# Side-chain replacements in a minibinder against a metal/formaldehyde-sensitive repressor

The target is a metal/formaldehyde-sensitive transcriptional repressor from Pseudomonadota, or possibly one domain of it.

Target sequence: MTHTIREKQKLINRVRRIRGQLEGVERMLEEEKGCAEVMQVIAGVRGAVNGLMAEVIEDHILMHVADGALPQKERDEGAGELVDVVRAYMK

Starting binder sequence: SPEENAAIIRAIEREQEGYFAELLRLAERLFDGKGEFTNEAALAEFMITLRMLKAAQRRHQARNNQ

All structures and outcomes here come from computer prediction, and none is measured in an experiment.

## The binder loop and the hydrophobic core

Trial 1 replaces F with L at position 31, in the loop between the binder's two helices, and predicted affinity increases greatly. F31 lies against target A79, G80 and V83, whereas L31 keeps only A79, and binder E36 now rests on target D76. Leucine is still hydrophobic but less bulky, which may let the loop settle more comfortably against the target helix. This variant becomes the parent sequence, the design on which further replacements are made and judged.

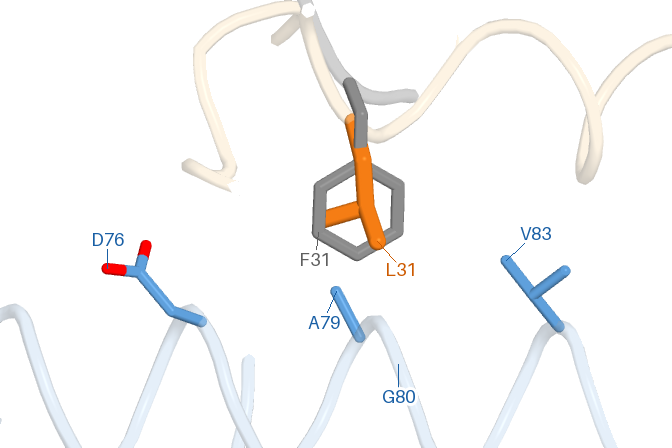
F to L at binder position 31 beside target D76, A79, G80 and V83, with the old side chain gray, the new one orange and target residues blue. Each close-up shows one of several predicted models, with close polar atoms joined by dashes; the text follows the consensus of the predictions, so the two can differ.

Trial 2 changes F to Y at position 46, in helix 2, and the variant is predicted to bind far worse. F46 sits among target I57, I61, L82 and V86. Tyrosine keeps all but V86, so the likely cost is its hydroxyl, a polar group placed among side chains that cannot hydrogen-bond to it. F46 stays.

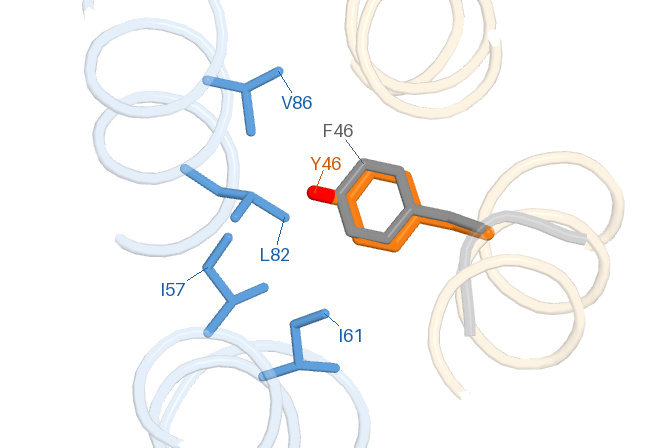
F to Y at binder position 46, with target I57, I61, L82 and V86.

## Around target R87, R75 and E58

Trial 3 combines E to H at position 28, in helix 1, with G to A at position 35, in the loop. By the model, this design is much less likely to bind. In the parent sequence, E28 forms a salt bridge with target R87 and G35 grazes target D76. The variant cannot be placed reliably on the target, so its contacts are unknown. Lost charge or a less flexible loop could be responsible, but the trial does not separate them, and neither replacement is kept.

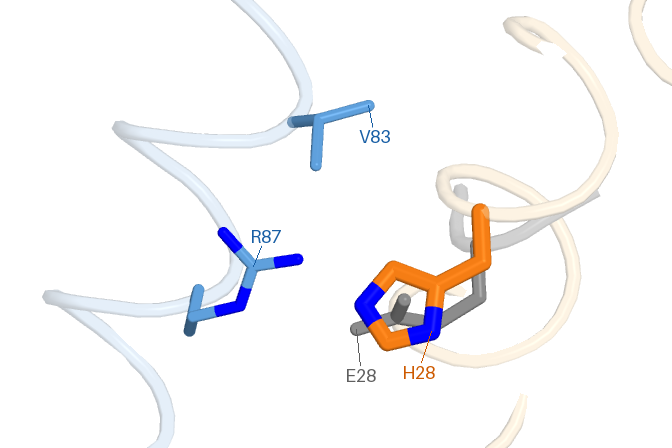
E to H at binder position 28, with target V83 and R87.

In trial 4, E to M at position 40, in helix 2, is predicted to weaken binding. The glutamate pairs with target R75 in a salt bridge, while methionine only brushes that arginine. A neutral side chain of similar reach apparently cannot make up for the charge pairing, and E40 is retained.

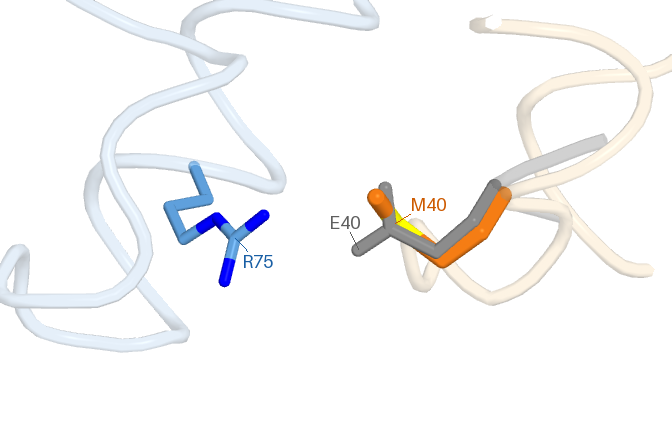
E to M at binder position 40, with target R75.

Trial 5 makes two replacements in helix 2, M to Y at position 47 and R to N at position 51, and gives a far poorer predicted binder. M47 contacts target E58 and I61, and the tyrosine shifts to target I61 and L62. R51 has a salt bridge to target E58, but the shorter, neutral asparagine finds no lasting partner.

Helix 1 picks up some packing, while the loop loosens: binder E36 leaves target D76, and binder F37 loses its backbone hydrogen bonds to target Q72 and D76. This suggests that the binder sits differently, though neither replacement can be blamed alone. Both are dropped.

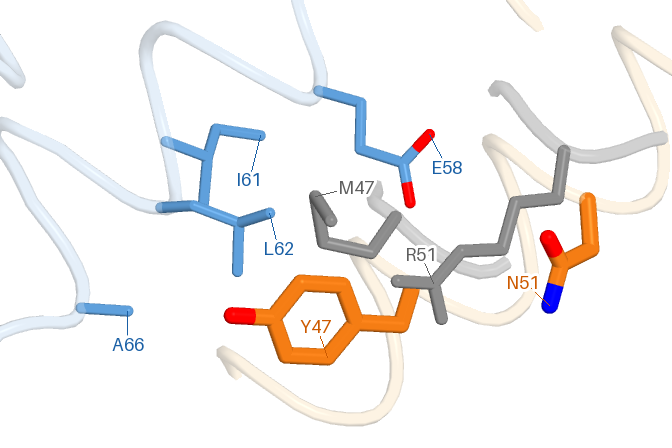
M to Y at binder position 47 and R to N at position 51, with target E58, I61, L62 and A66.

## Helix 1 near target M90, the loop and the end of helix 2

Trial 6 pairs F to L at position 20, in helix 1, with G to E at position 35, and predicted affinity decreases sharply. In the parent sequence, F20 rests on target N50, Y89 and M90, and G35 lies just within reach of target D76. The model finds no dependable arrangement for the new complex. A glutamate near that aspartate could be repelled, and glycine may allow a loop shape that other residues resist. Trial 3 also removes G35 with the same result, which casts suspicion on that position without isolating it. The parent sequence is unchanged.

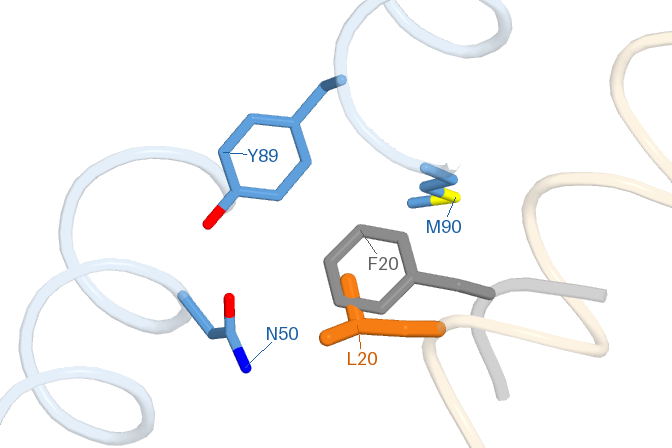
F to L at binder position 20, with target N50, Y89 and M90.

Trial 7 changes E to R at position 36, in the loop, and N to M at position 64, near the end of helix 2. The variant is predicted to bind better. R36 lies against target D76 as E36 does, now with an opposite charge, although no salt bridge appears. Position 64 stays peripheral, trading a light touch on target Q40 and G44 for one on A43.

Elsewhere, binder L23 meets target M90, binder Q57 hydrogen-bonds to the backbone of target N50, and binder Q61 rests on target G47. Meanwhile binder E17 loses its salt bridge to target R46, and binder F20 leaves target N50 and Y89. Relief of charge repulsion or this broader resettling could explain the gain, so the credit belongs to the pair. Both enter the parent sequence.

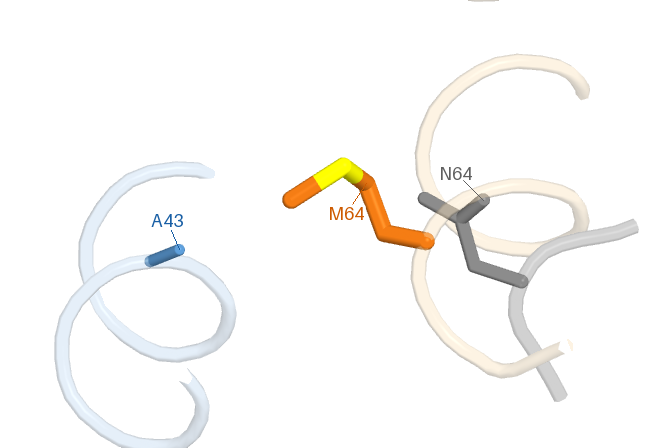
N to M at binder position 64, with target A43 and the old binder superimposed on the new pose.

Trial 8 replaces L with V at position 23 and L with V at position 31, which together are predicted to weaken binding greatly. V23 gives up target M90 and only skims target I57, while V31 still reaches target A79. The earlier part of helix 1 gains contacts, but binder L30 loses target L82, binder F46 loses target V86, and the hydrogen bond from binder Q57 disappears. The shorter, beta-branched valines may fit in a way that disturbs the hydrophobic core, though their separate effects are unknown. Both leucines stay.

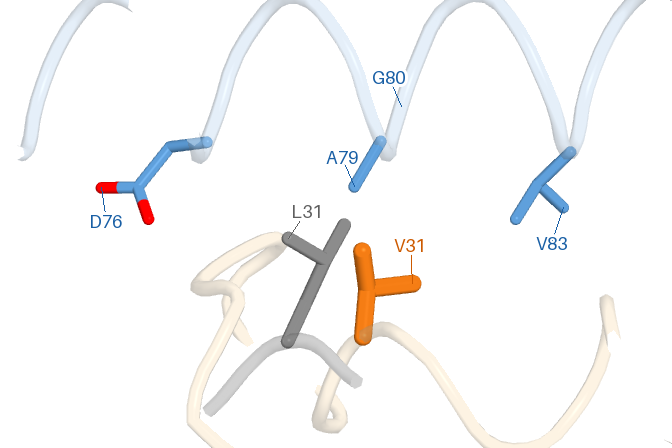
L to V at binder position 31, with target D76, A79, G80 and V83.

With F to E at position 20, trial 9 yields a better predicted binder. By this stage F20 contacts only target M90, and E20 does the same, so the contacts do not explain the gain. One possibility is that the site is now exposed enough to suit a polar, helix-friendly residue. The aromatic ring is dispensable in this parent sequence, although it may matter more in the arrangement that trial 6 starts from. E20 is carried forward.

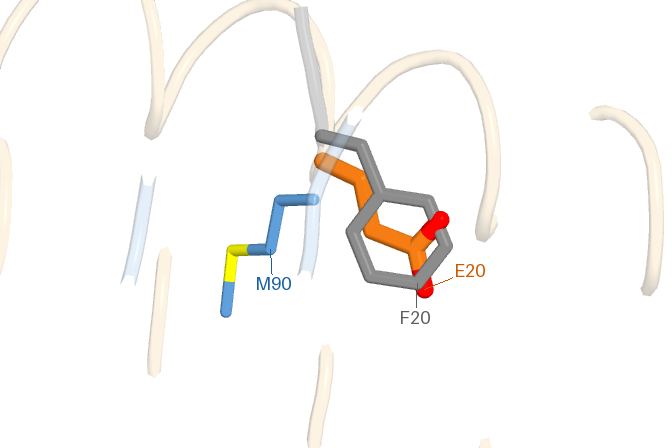
F to E at binder position 20, with target M90.

## The loop against target Q72 to A79

Trial 10 joins L to F at position 23 with F to R at position 37, and predicted affinity decreases. F23 keeps the leucine's contact with target M90. The change in the loop is larger: F37 lies across target V65, R75 and A79 and makes backbone hydrogen bonds to target Q72 and D76, whereas R37 merely leans on Q72. Binder T38 forms new hydrogen bonds to target D76. Loss of the ring's packing is a plausible cause, though F23 may contribute, and neither replacement is adopted.

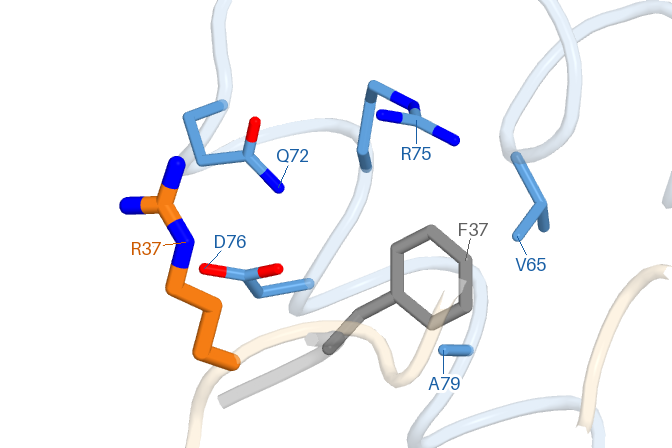
F to R at binder position 37, with target V65, Q72, R75, D76 and A79.

In trial 11, R to N at position 36 leaves predicted affinity about the same. Asparagine contacts target D76 as arginine does, and binder R51 regains a salt bridge to target E58. A positive charge at position 36 therefore seems unnecessary. If this position helps in trial 7, removal of the glutamate may be what counts. The parent sequence keeps R36.

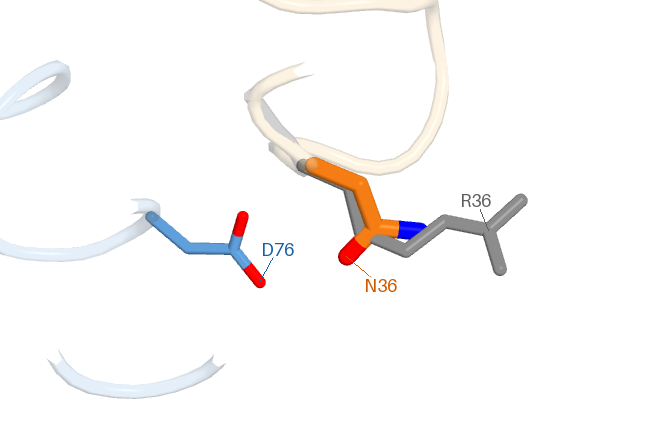
R to N at binder position 36, with target D76.

Trial 12 changes F to I at position 37, making the design less likely to bind, by the model. Isoleucine contacts target R75, D76 and A79 and preserves the backbone hydrogen bond to D76, but loses target V65 and the bond to target Q72. Nearby packing also shifts, with binder L43 leaving target A66 and binder L30 leaving target L82. Together with trial 10, this suggests that hydrophobicity alone is insufficient and that the site favors the reach and broad face of the ring. F37 remains.

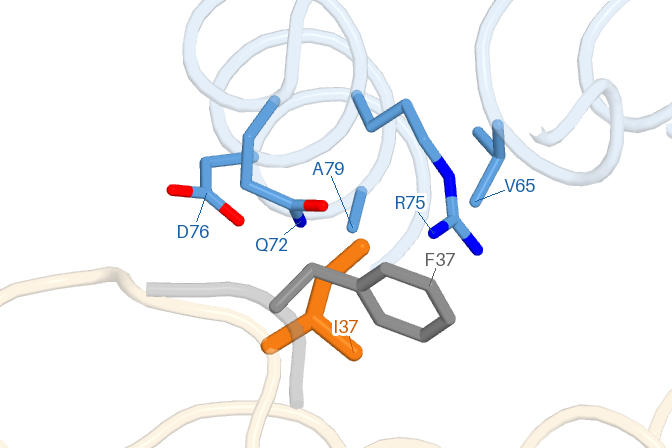
F to I at binder position 37, with target V65, Q72, R75, D76 and A79.

## The helix faces near target I61 to A66 and V83 to R87

Trial 13 replaces E with S at position 28, and the variant is predicted to bind about as well as the parent sequence. The salt bridge with target R87 dwindles to a faint contact, while binder L31 gains target V83 and binder R51 pairs with target E58. The bridge to R87 appears expendable or readily compensated, so its loss alone is unlikely to explain trial 3. E28 is left in place.

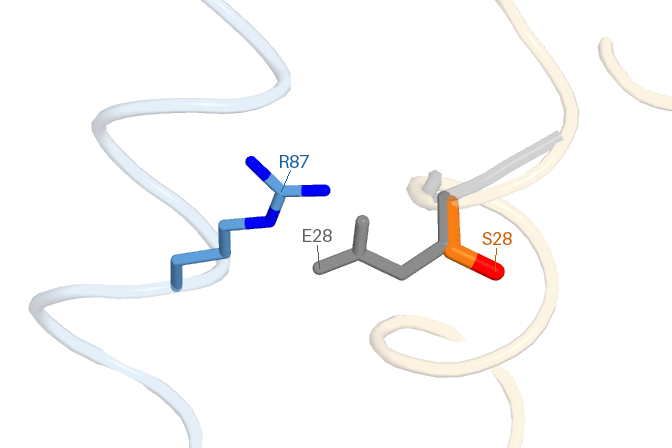
E to S at binder position 28, with target R87.

M to A at position 47, in trial 14, has little effect on predicted binding. M47 lies against target I61 and L62, whereas alanine makes no consistent contact, and binder L50 gains target I57. The methionine's packing seems to add little that its neighbors cannot supply. The drop in trial 5 thus more plausibly reflects the bulk of tyrosine, the change at position 51, or both. The alanine is not carried forward.

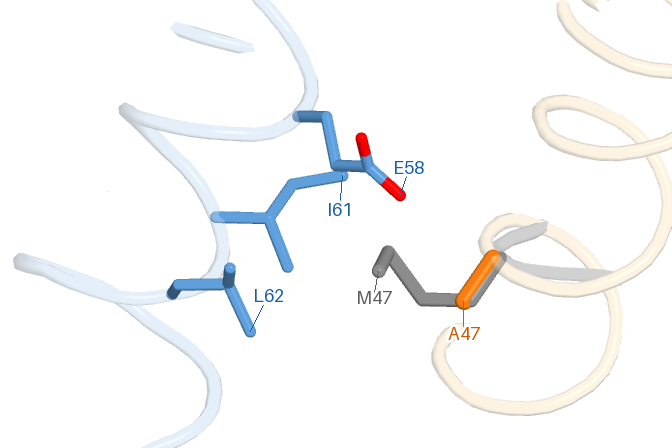
M to A at binder position 47, with target E58, I61 and L62.

Trial 15 changes L to R at position 43, in helix 2, and the result is a much poorer predicted binder. L43 covers target V65 and A66, and with arginine the model cannot settle on a trustworthy complex. There are no new contacts to inspect, but a long, charged side chain is probably ill suited to this small nonpolar patch. L43 is retained.

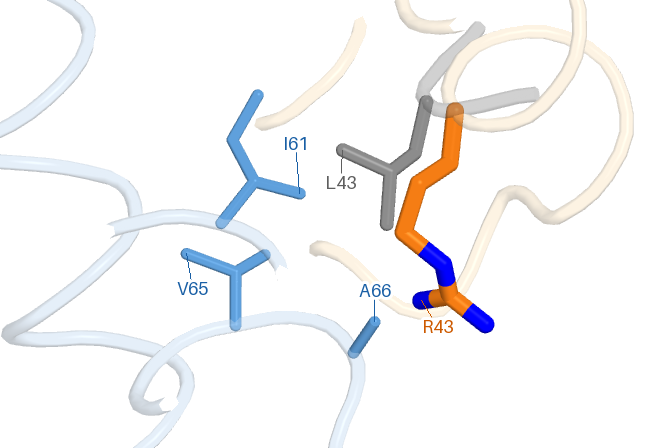
L to R at binder position 43, with target I61, V65 and A66.

In trial 16, A to M at position 27, in helix 1, is predicted to weaken binding. Alanine fits against target V83 and V86. Methionine keeps both and extends to target R87, while binder L24 moves from that arginine to target M90. The additional contacts bring no benefit, perhaps because the larger side chain crowds a place where the helices approach closely. A27 stays.

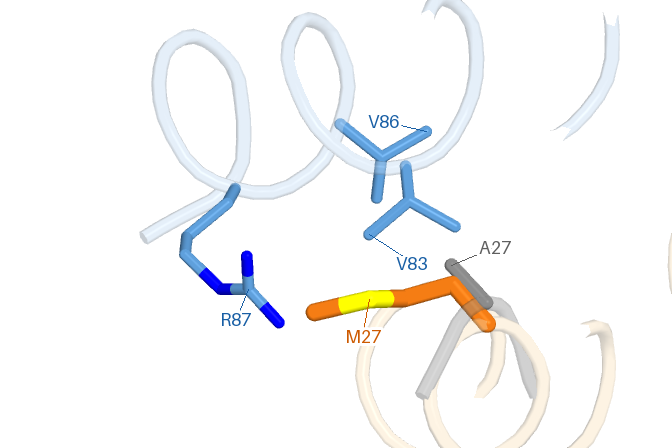
A to M at binder position 27, with target V83, V86 and R87.

## The interface as a whole

The best design is the variant from trial 9, which is predicted to bind far better than the start. It carries F to E at position 20, F to L at position 31, E to R at position 36 and N to M at position 64.

Final binder sequence: SPEENAAIIRAIEREQEGYEAELLRLAERLLDGKGRFTNEAALAEFMITLRMLKAAQRRHQARMNQ

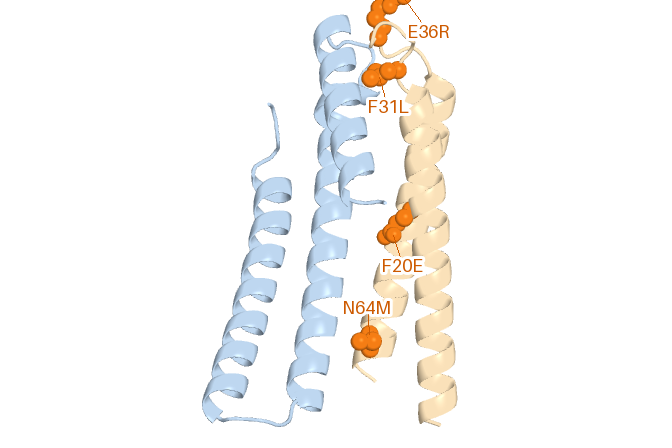
The whole final complex, with the target pale blue, the binder pale orange and side chains that differ from the start as orange spheres.

The predictions favor a binder with closely fitted nonpolar side chains over target I61, V65, A66, A79, L82, V83 and V86. On the binder, single replacements support phenylalanine at 37 and 46, leucine at 31 and 43, and a small alanine at 27. Among the charge pairs, binder E40 with target R75 has the clearest support. Binder L24, L30, L50, K54, Q57 and Q61 also line the modelled interface, but their importance is untested.

There is more freedom at other binder positions: 20 does better with glutamate than phenylalanine in the later arrangement, 28 tolerates serine, 36 asparagine and 47 alanine. The predictions disfavor a hydroxyl on the ring at 46, arginine at 43, extra bulk at 27, and loss of the ring at 37 or the acid at 40. They also suggest keeping binder G35 and avoiding valines at 23 and 31, or tyrosine at 47 with asparagine at 51, although that evidence comes only from paired replacements.